The target is a DUF1311 domain-containing protein from Legionella, and the binder is an antibody Fv made of a heavy-chain and a light-chain variable domain. Nobody has measured binding here: both the structures and the effects described are what a structure prediction model computes.

Target sequence: MINMKLKATLIACLSVLTLSSYANSSENKEVILQQCHDLASTVASLVSSQAKKTCAEKLVIASLHIDTAADWIVEDVHSAAKQELDNAIYSLQYAELNSCNRYIQISHSKLEAQRIKSLL

Starting design: VH: DVQLQESGPGLVKPSQSLSLTCSVTGYSDDKSFRDNWIRQFPGNKLEWMGYINQFGLTSYNPSLKNRVSITRDTSKNQFFLKLNSVTAEDTARYYCTRKEPPLFYWGQGTLVTVSA VL: DIVMTQSQKFMSTSVGDRVSITCKASQNVYKKLAWYQQKPGQSPKLLIYSASYRYTGVPDRFTGSGSGTDFTLTINNMKSEDLADYFCQQHDDGRFTFGAGTKLELK

This is the structural model for those sequences.
Amino acid sequence: MINMKLKATLIACLSVLTLSSYANSSENKEVILQQCHDLASTVASLVSSQAKKTCAEKLVIASLHIDTAADWIVEDVHSAAKQELDNAIYSLQYAELNSCNRYIQISHSKLEAQRIKSLL
Amino acid sequence: DVQLQESGPGLVKPSQSLSLTCSVTGYSDDKSFRDNWIRQFPGNKLEWMGYINQFGLTSYNPSLKNRVSITRDTSKNQFFLKLNSVTAEDTARYYCTRKEPPLFYWGQGTLVTVSA
Amino acid sequence: DIVMTQSQKFMSTSVGDRVSITCKASQNVYKKLAWYQQKPGQSPKLLIYSASYRYTGVPDRFTGSGSGTDFTLTINNMKSEDLADYFCQQHDDGRFTFGAGTKLELK
């Protein structure tokens, strides 16, 4: 009776620990992917508010690079994902420094891209 | 499974615009994707023309010198190719494709001939 | 523009051979390279993505290798059904560039 309860408790604890470890690892990748998708969507939403063509173009480029970074994260190619985020950061920095509309949101998006890159 | 089907005129006169439709079925609404147009010339050379993503943002082959535009109608799950000012050199088989990483789907392709 | 060069347009081979098809990029594309197979009358089919990962359903006799500028598709124990055109494609920077293709033929 004690031995069966002890085995059930140990199995439940190991299952919880294994599930928590697996869930945290899988959840971390899924969280990073969701953050990339949310960031790409946010940057895309800023395009329509731009009066300058060059601002709109840089934001399009940035959103496309963030979207592509998510693809590389899906494929576990982190070096390629980091390169895509660097390209996005470069385009966002241009927009941040060149009188583009919604520059506060652009600046926050650049910082978010840097933060996501640091998690890889 | 995602399926893609190209449709449009098979014959276009020089200097006019080529317009094609890709209809997409069997997809999941919650996935990131890129919808591409790729063409294959006589002699088998492949050329990527551009894509449109789930946000409606586009990227184009610079060799097409702004002659190309890609748009979509999300309500019908269709995307479109327009190629302006065509010449006989635009005669090719035109494919629509969808990348849903890691998966990549191709249509059957449609032959477009540019001739007077 | 990134140029993808497949230096051999044709390669003669026999069933059972080990075949290596090469592709060179004009600049570093990291591992952002794919290989496609195309048979007459069919659309291109993805074989290898990210330089070395086999696409779903691709036999393990197909292997991809390389990074940077130099890439190889290797077919071990070549089968008659592998007679086809093979294209490399880079997918850097939101753009795709294809090699001109390599056609495998029987000796």
């Amino acid at each position: 009776m004690i031995n069966m309860k002890l085995k059930a408790t140990l199995i439940a604890c190991l299952s919880v620990l294994t599930l928590s470890s697996y869930a945290n690892s899988s959840e971390n990748k899924e969280v990073i992917l969701q953050q990339c998708h949310d960031l790409a969507s946010t940057v895309a939403s800023l395009v329509s508010s731009q009066a300058k063509k060059t601002c709109a173009e840089k934001l399009v480029i940035a959103s496309l690079h963030i979207d592509t970074a998510a693809d590389w994260i899906v494929e576990d190619v982190h070096s390629a994902a980091k390169q895509e985020l660097d390209n996005a950061i470069y385009s966002l920095q241009y927009a941040e420094l060149n009188s583009c509309n919604r520059y506060i949101q652009i600046s926050h998006s650049k910082l978010e891209a840097q933060r996501i890159k640091s998690l890889l | 499974d995602v399926q893609l089907q190209e449709s449009g005129p098979g014959l276009v006169k020089p200097s006019q615009s080529l317009s094609l439709t890709c209809s997409v079925t069997g997809y999941s609404d919650d996935k990131s994707f890129r919808d591409n147009w790729i063409r294959q010339f006589p002699g088998n050379k492949l050329e990527w023309m551009g894509y449109i993503n789930q946000f409606g943002l586009t990227s184009y082959n610079p060799s097409l010198k702004n002659r190309v535009s890609i748009t979509r109608d999300t309500s019908k799950n269709q995307f479109f190719l327009k190629l302006n000012s065509v010449t006989a050199e635009d005669t090719a088989r035109y494919y629509c494709t969808r990348k849903e990483p890691p998966l990549f789907y191709w249509g059957q392709g449609t032959l477009v001939t540019v001739s007077a | 523009d990134i140029v993808m060069t497949q230096s051999q347009k044709f390669m003669s081979t026999s069933v059972g051979d080990r075949v290596s098809i090469t592709c060179k990029a004009s600049q570093n594309v990291y591992k952002k390279l794919a290989w496609y197979q195309q048979k007459p009358g069919q659309s291109p089919k993805l074989l290898i993505y990210s330089a070395s990962y086999r696409y779903t359903g691709v036999p393990d006799r197909f292997t991809g290798s390389g990074s940077g500028t130099d890439f190889t598709l290797t077919i071990n124990n070549m089968k008659s059904e592998d007679l086809a055109d093979y294209f490399c494609q880079q997918h850097d920077d939101g753009r795709f560039t294809f090699g001109a293709g390599t056609k495998l033929e029987l000796k």

Residues are numbered sequentially along each chain, not by an antibody scheme.

In the predicted complex, the starting design sits mainly on helices of the target. Heavy-chain R34 forms salt bridges with target D67 and D71 and a hydrogen bond with T68, while S32 hydrogen-bonds to H37 and Q54 to D67. Heavy-chain Y51, F55 and L57 cover a greasy strip around A40, A44, V60 and L64, and P101 rests on D71. On the light-chain side, Y30 lies against Q83, K32 touches W72 and A80 and pairs with E84, Y49 and S50 meet E75, and H91 meets W72. Light-chain D92 is uncomfortably near E84, which is also negative.

## Heavy-chain S32T/F55Y

Problem: Two substitutions add one small group each, a methyl at S32 in CDR-H1 and a hydroxyl at F55 in CDR-H2. Does the design improve?

Solution: The pair is computed to be unfavorable, so the working design stays as it is. F55 had rested on target A40, S41 and A44, and S32 had bonded to H37; the variant's pose is too uncertain to show what replaces them. The added hydroxyl may suit the alanines poorly, but the two changes are not separated.

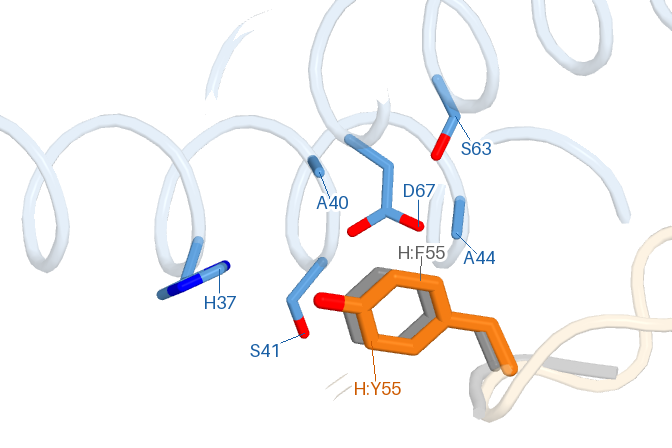
Heavy-chain F55Y near target A40, S41 and A44, with the old side chain gray, the new one orange and the target blue. In every panel, a dashed line is a polar contact in that particular model; the text follows the consensus of the predictions, so the two can differ.

## Light-chain Y30W

Problem: In CDR-L1, Y30 becomes the larger aromatic tryptophan. Is a bigger ring better?

Solution: No; this substitution is computed to be strongly unfavorable, and Y30 is kept. Tyrosine lies against target Q83, whereas the tryptophan variant yields no placement worth trusting. Its bulk is a possible reason.

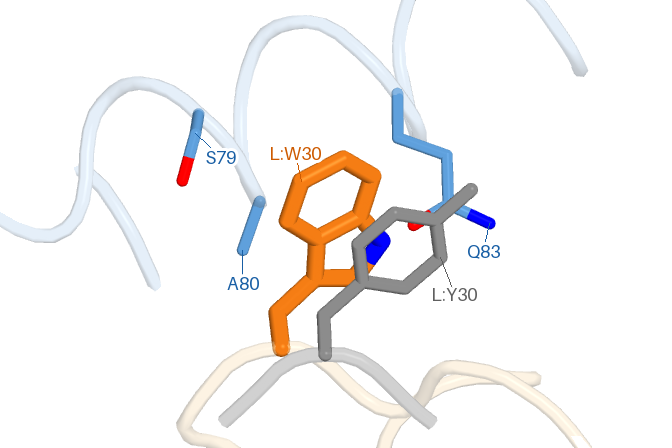
Light-chain Y30W laid onto the earlier design's pose, near target S79, A80 and Q83.

## Heavy-chain S32T/N53K

Problem: S32T is combined with N53K, which brings a positive charge to CDR-H2. Does the charge help?

Solution: Strongly unfavorable is the computed verdict, and the working design is unchanged. N53 only grazes target L64 and D67, and S32 bonds to H37. Lysine near an aspartate sounds attractive, so the known contacts do not explain the loss, and the variant's own pose is unreliable.

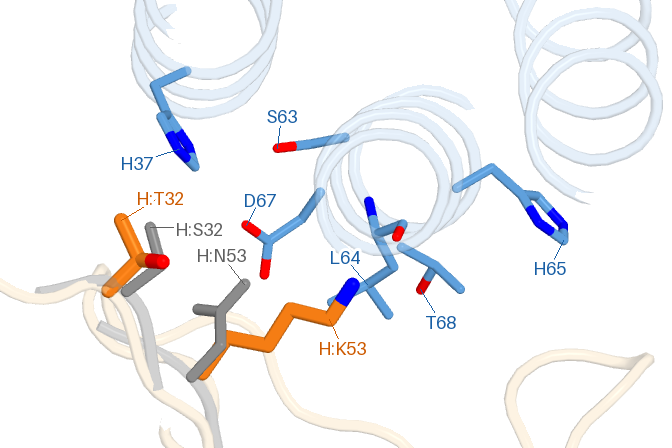
Heavy-chain S32T/N53K laid onto the earlier design's pose, near target H37, L64 and D67.

## Heavy-chain R34Y/T58F

Problem: R34 in CDR-H1 and T58 in CDR-H2 both become aromatic. Can rings do the work of the original side chains?

Solution: This design is computed to be strongly unfavorable and is dropped. R34 had held target D67, D71 and T68, while T58 made only marginal contact with V60 and L64. With no dependable pose for the variant, the pair alone cannot say which change matters more.

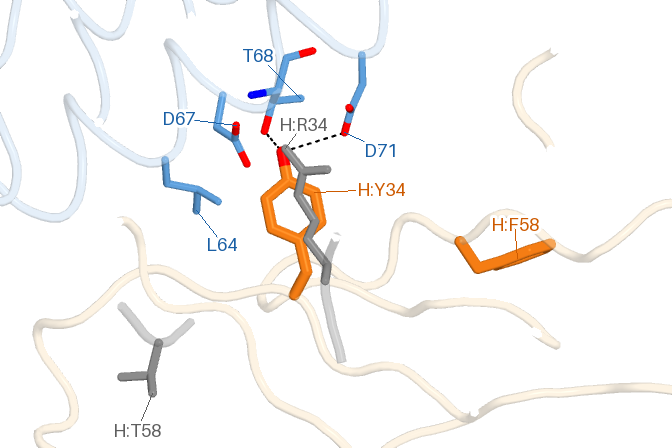
Heavy-chain R34Y/T58F near target L64, D67, T68 and D71.

## Heavy-chain R34Y

Problem: Now R34Y is made by itself. How does the design fare with T58 left alone?

Solution: R34Y on its own is also computed to be strongly unfavorable, so R34 stays. The arginine's salt bridges to target D67 and D71 need a positive charge, which tyrosine lacks; that is the likely reason, though the model places the variant without confidence. The contribution of T58F remains unknown.

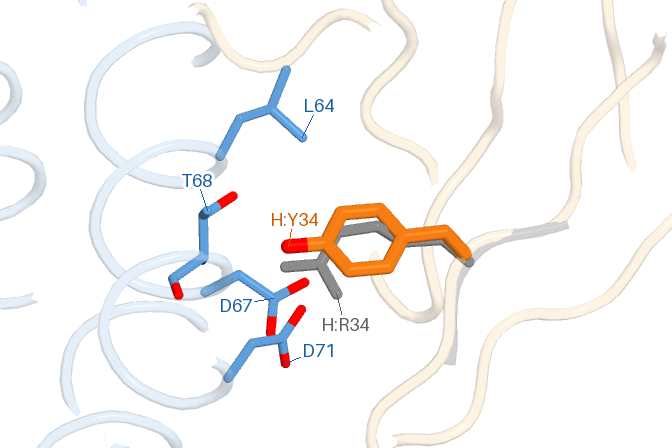
Heavy-chain R34Y laid onto the earlier design's pose, near target D67, T68 and D71.

## Heavy-chain N53H with light-chain D92L

Problem: N53H alters CDR-H2, while D92L removes a negative charge from CDR-L3. Does the design gain?

Solution: Together they are computed to be unfavorable, and neither is carried forward. N53 had touched target L64 and D67 only lightly, and D92 had sat near like-charged E84. Removing that repulsion might be expected to help, so the contacts leave the result unexplained, and the new pose is too doubtful to add anything.

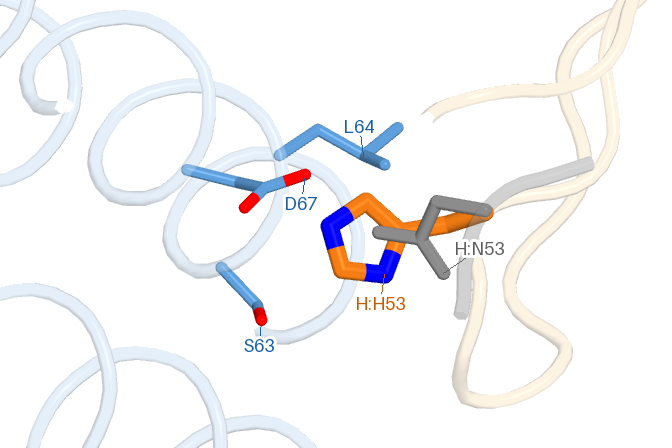
Heavy-chain N53H laid onto the earlier design's pose, near target S63, L64 and D67.

## Heavy-chain S59D

Problem: S59, in CDR-H2, becomes aspartate. Can this edge position take a negative charge?

Solution: The substitution is computed to be strongly unfavorable, leaving the working design with serine. S59 has only slight contact with target L64, and aspartate gives no reliable pose. A charge beside a greasy leucine is probably a poor match.

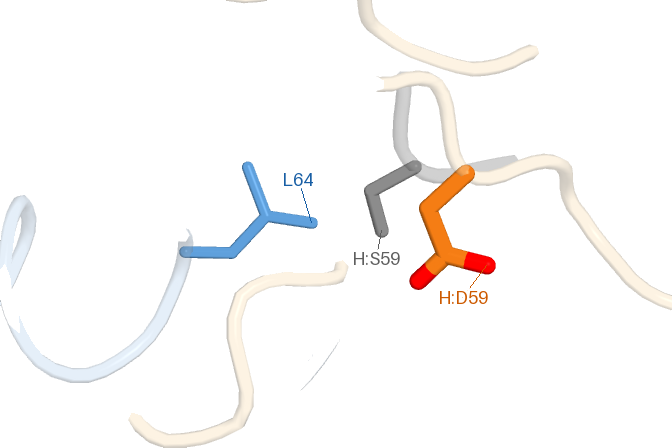
Heavy-chain S59D laid onto the earlier design's pose, near target L64.

## Heavy-chain P101G with light-chain Y30F

Problem: P101G strips the side chain from a CDR-H3 position, and Y30F removes a hydroxyl in CDR-L1. Does the design tolerate both?

Solution: It does not: the combination is computed to be unfavorable, and both original residues remain. P101 had rested on target D71 and Y30 on Q83. Glycine offers no side chain to cover D71, which may contribute, but the pair is not resolved and its pose is uncertain.

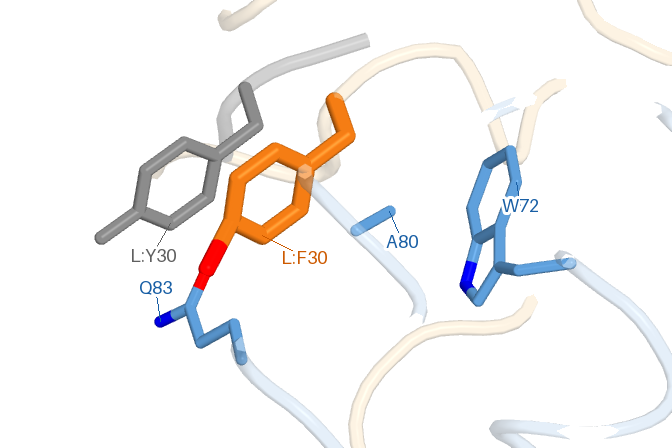
Light-chain Y30F near target W72, A80 and Q83.

## Heavy-chain R34K

Problem: R34 becomes lysine, keeping the positive charge on a differently shaped side chain. Is the swap neutral, harmful or helpful?

Solution: R34K is computed to be strongly favorable and joins the working design. K34 keeps the salt bridges to target D67 and D71 but gives up the hydrogen bond to T68, while neighboring S32 now bonds to D67 instead of H37. Retained charge on a slimmer end group plausibly suits this acidic spot.

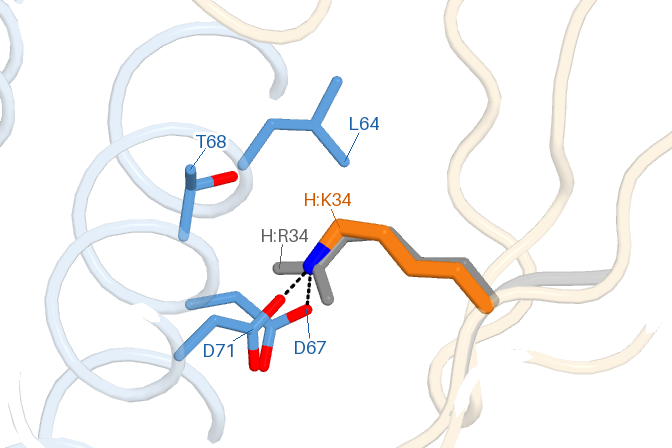
Heavy-chain R34K near target L64, D67, T68 and D71.

## Heavy-chain L57I with light-chain K32F

Problem: Starting from the design with K34, L57I reshapes a greasy CDR-H2 side chain and K32F replaces a charged CDR-L1 side chain with a ring. Better or worse?

Solution: Computed to be strongly unfavorable, the pair is rejected. L57 had covered target A44, V60 and L64, but I57 reaches only L64. F32 still lies on W72 and A80, without lysine's hydrogen bond to Q83. Isoleucine's branched shape may fill the greasy surface less well, though the pairing leaves this open.

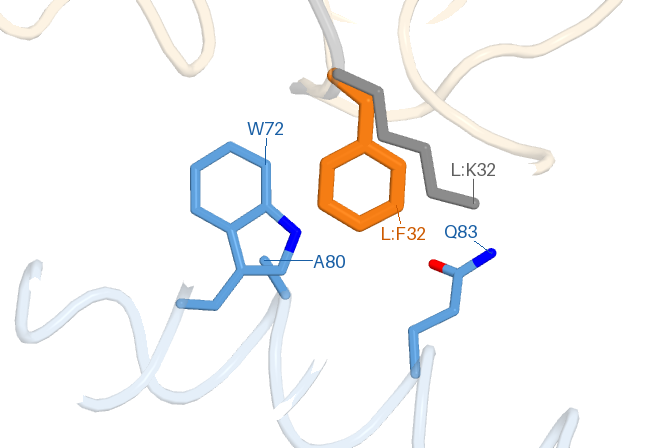
Light-chain K32F near target W72, A80 and Q83, with the old binder laid onto the new pose.

## Heavy-chain S32T with light-chain Y49F

Problem: S32T returns, now beside K34, together with Y49F, which drops a hydroxyl from a light-chain framework residue. Does the design hold up?

Solution: The result is computed to be unfavorable, and the working design stands. T32 leans on target H37 rather than bonding to D67, and F49 still rests on E75. Losing a polar contact with D67 may cost something, but these modest changes do not clearly account for the outcome.

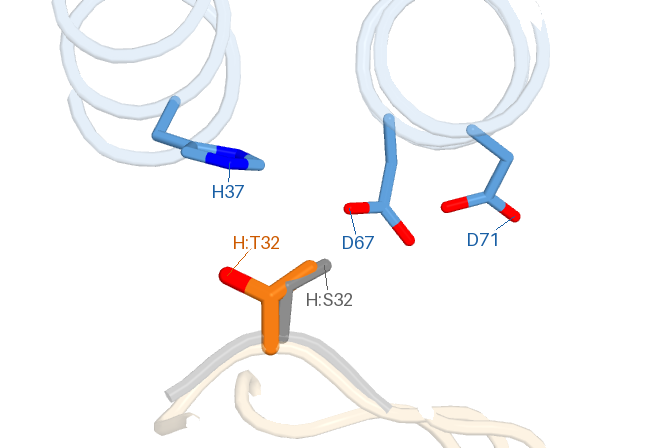
Heavy-chain S32T near target H37, D67 and D71.

## Heavy-chain P101G

Problem: P101G is tried alone on the design with K34. How much does this CDR-H3 proline matter?

Solution: A great deal, it seems, since the substitution is computed to be strongly unfavorable and proline is retained. P101 had covered target D71 and V74; G101 merely brushes T68, in a different overall pose. The missing side chain, and perhaps glycine's extra flexibility, offers a likely reason.

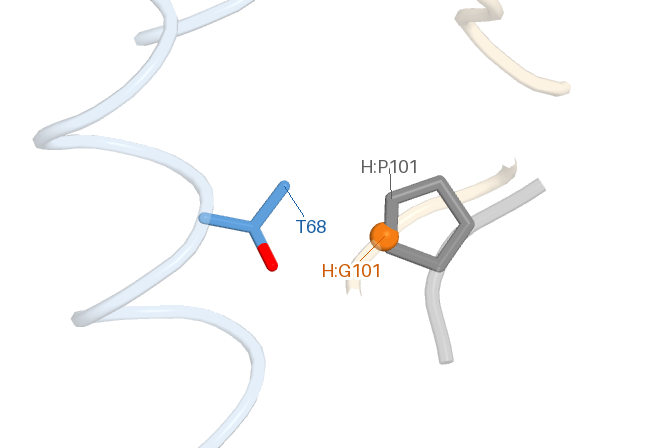
Heavy-chain P101G near target T68, with the old binder laid onto the new pose.

## Heavy-chain L57A/S59N

Problem: L57A shrinks a greasy CDR-H2 side chain, and S59N enlarges a polar one nearby. Does the trade pay?

Solution: The exchange is computed to be strongly unfavorable, so neither change is kept. L57 covers target A44, V60 and L64, whereas S59 just skims L64. Alanine is probably too small to fill leucine's place, but no trustworthy pose confirms it, and S59N may share the blame.

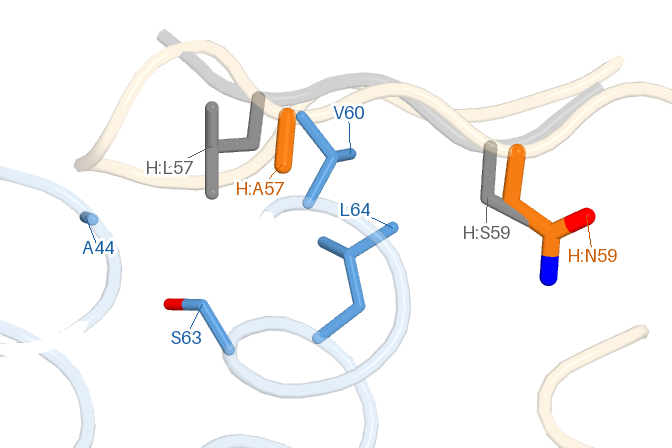
Heavy-chain L57A/S59N laid onto the earlier design's pose, near target A44, V60 and L64.

## Heavy-chain N53H/S59V

Problem: Two lightly engaged CDR-H2 residues change, N53 to histidine and S59 to greasy valine. Is there room for improvement here?

Solution: Not with this pair, which is computed to be strongly unfavorable; the working design is untouched. N53 has slight contact with target L64 and D67, and S59 with L64. Such small contacts do not explain so large a loss, and the variant's position is unclear.

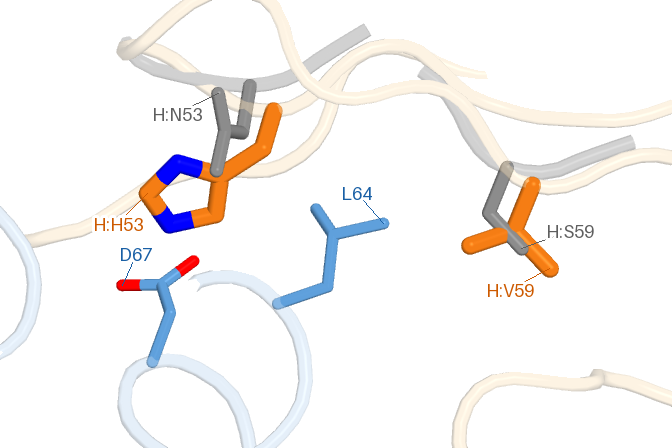
Heavy-chain N53H/S59V laid onto the earlier design's pose, near target L64 and D67.

## Light-chain D92L

Problem: D92L is now made alone, in CDR-L3. Is the aspartate expendable?

Solution: Apparently not: the substitution is computed to be strongly unfavorable, and D92 stays. Neither residue holds a steady contact with the target, yet the pose shifts and heavy-chain L57 loses its hold on target L64. The effect therefore looks indirect, and the contacts do not reveal its cause.

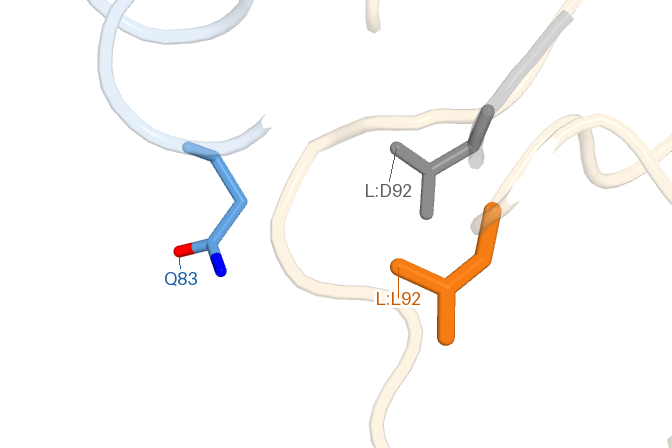
Light-chain D92L near target Q83.

## Heavy-chain S59G with light-chain Y49N

Problem: S59G removes a small CDR-H2 side chain, and Y49N replaces a framework ring with a short polar group. Does the design survive?

Solution: These changes are computed to be strongly unfavorable, and both are discarded. Y49 rests on target E75, while S59 makes little contact with L64. Losing the broad aromatic surface of Y49 could matter, but the pair is unresolved and no firm pose emerges.

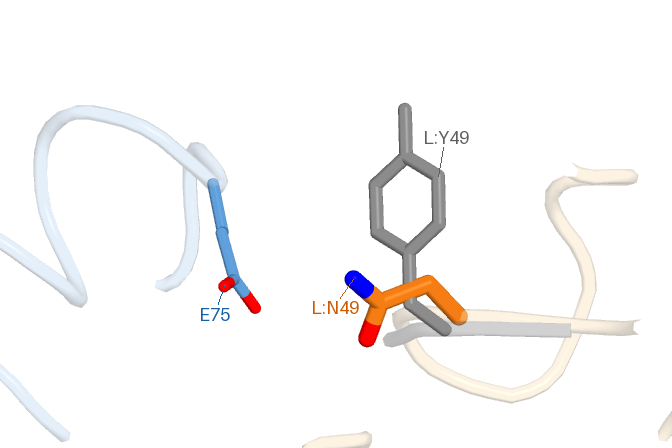
Light-chain Y49N laid onto the earlier design's pose, near target E75.

## Heavy-chain S32Y with light-chain K32T

Problem: S32Y puts a large ring in CDR-H1, and K32T shortens a CDR-L1 side chain and removes its charge. What happens to the design?

Solution: The combination is computed to be strongly favorable and becomes the working design. Y32 covers target H37, giving up serine's bond to D67. T32 keeps W72 but loses A80 and the bond to Q83. Meanwhile light-chain Y30 gains S79 and A80, and heavy-chain P102 gains E75. The shorter threonine may leave Y30 more room, although the two changes are never separated.

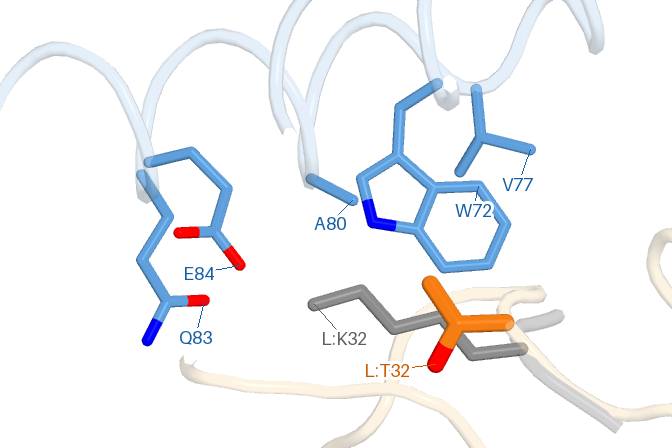
Light-chain K32T near target W72, V77, A80, Q83 and E84.

## What this target wants from a binder

The overall best design carries heavy-chain S32Y and R34K and light-chain K32T, and is computed to be strongly favorable relative to the start.

Final design: VH: DVQLQESGPGLVKPSQSLSLTCSVTGYSDDKYFKDNWIRQFPGNKLEWMGYINQFGLTSYNPSLKNRVSITRDTSKNQFFLKLNSVTAEDTARYYCTRKEPPLFYWGQGTLVTVSA VL: DIVMTQSQKFMSTSVGDRVSITCKASQNVYKTLAWYQQKPGQSPKLLIYSASYRYTGVPDRFTGSGSGTDFTLTINNMKSEDLADYFCQQHDDGRFTFGAGTKLELK

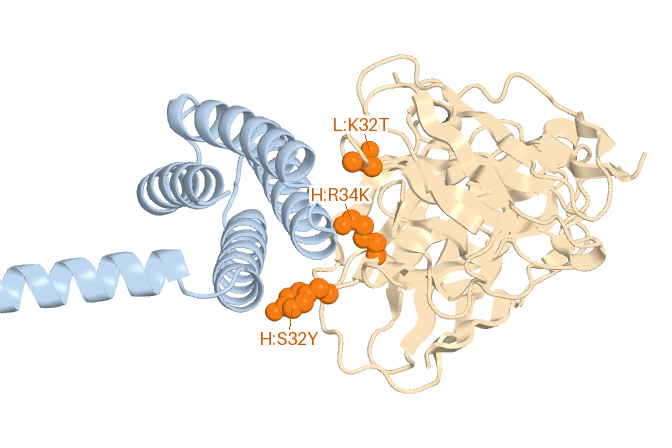
The whole final complex, with the target pale blue, the binder pale orange and the side chains that differ from the start shown as orange spheres.

The predictions favor a positive charge at heavy-chain 34, facing target D67 and D71, with lysine ahead of arginine and tyrosine a poor substitute. At heavy-chain 32, tyrosine against H37 looks promising, but only alongside light-chain T32; threonine there appears only in losing pairs.

Around A44 and L64, they favor keeping heavy-chain F55 and L57, greasy side chains that fill the surface. Tyrosine at 55, and isoleucine or alanine at 57, lose only in combinations, so those lessons are tentative. Heavy-chain P101 should stay, since glycine fails even alone. Heavy-chain N53 and S59 also look best left alone: aspartate at 59 fails by itself, while the other replacements at both positions lose in pairs.

On the light chain, tyrosine at 30 suits the S79, A80 and Q83 surface better than tryptophan, and phenylalanine loses in a pair. Y49 against E75 is worth keeping, though its replacements were never isolated. Threonine at 32 is favored only together with heavy-chain Y32. D92 is worth keeping despite its closeness to E84, a reminder that removing an apparent repulsion need not help.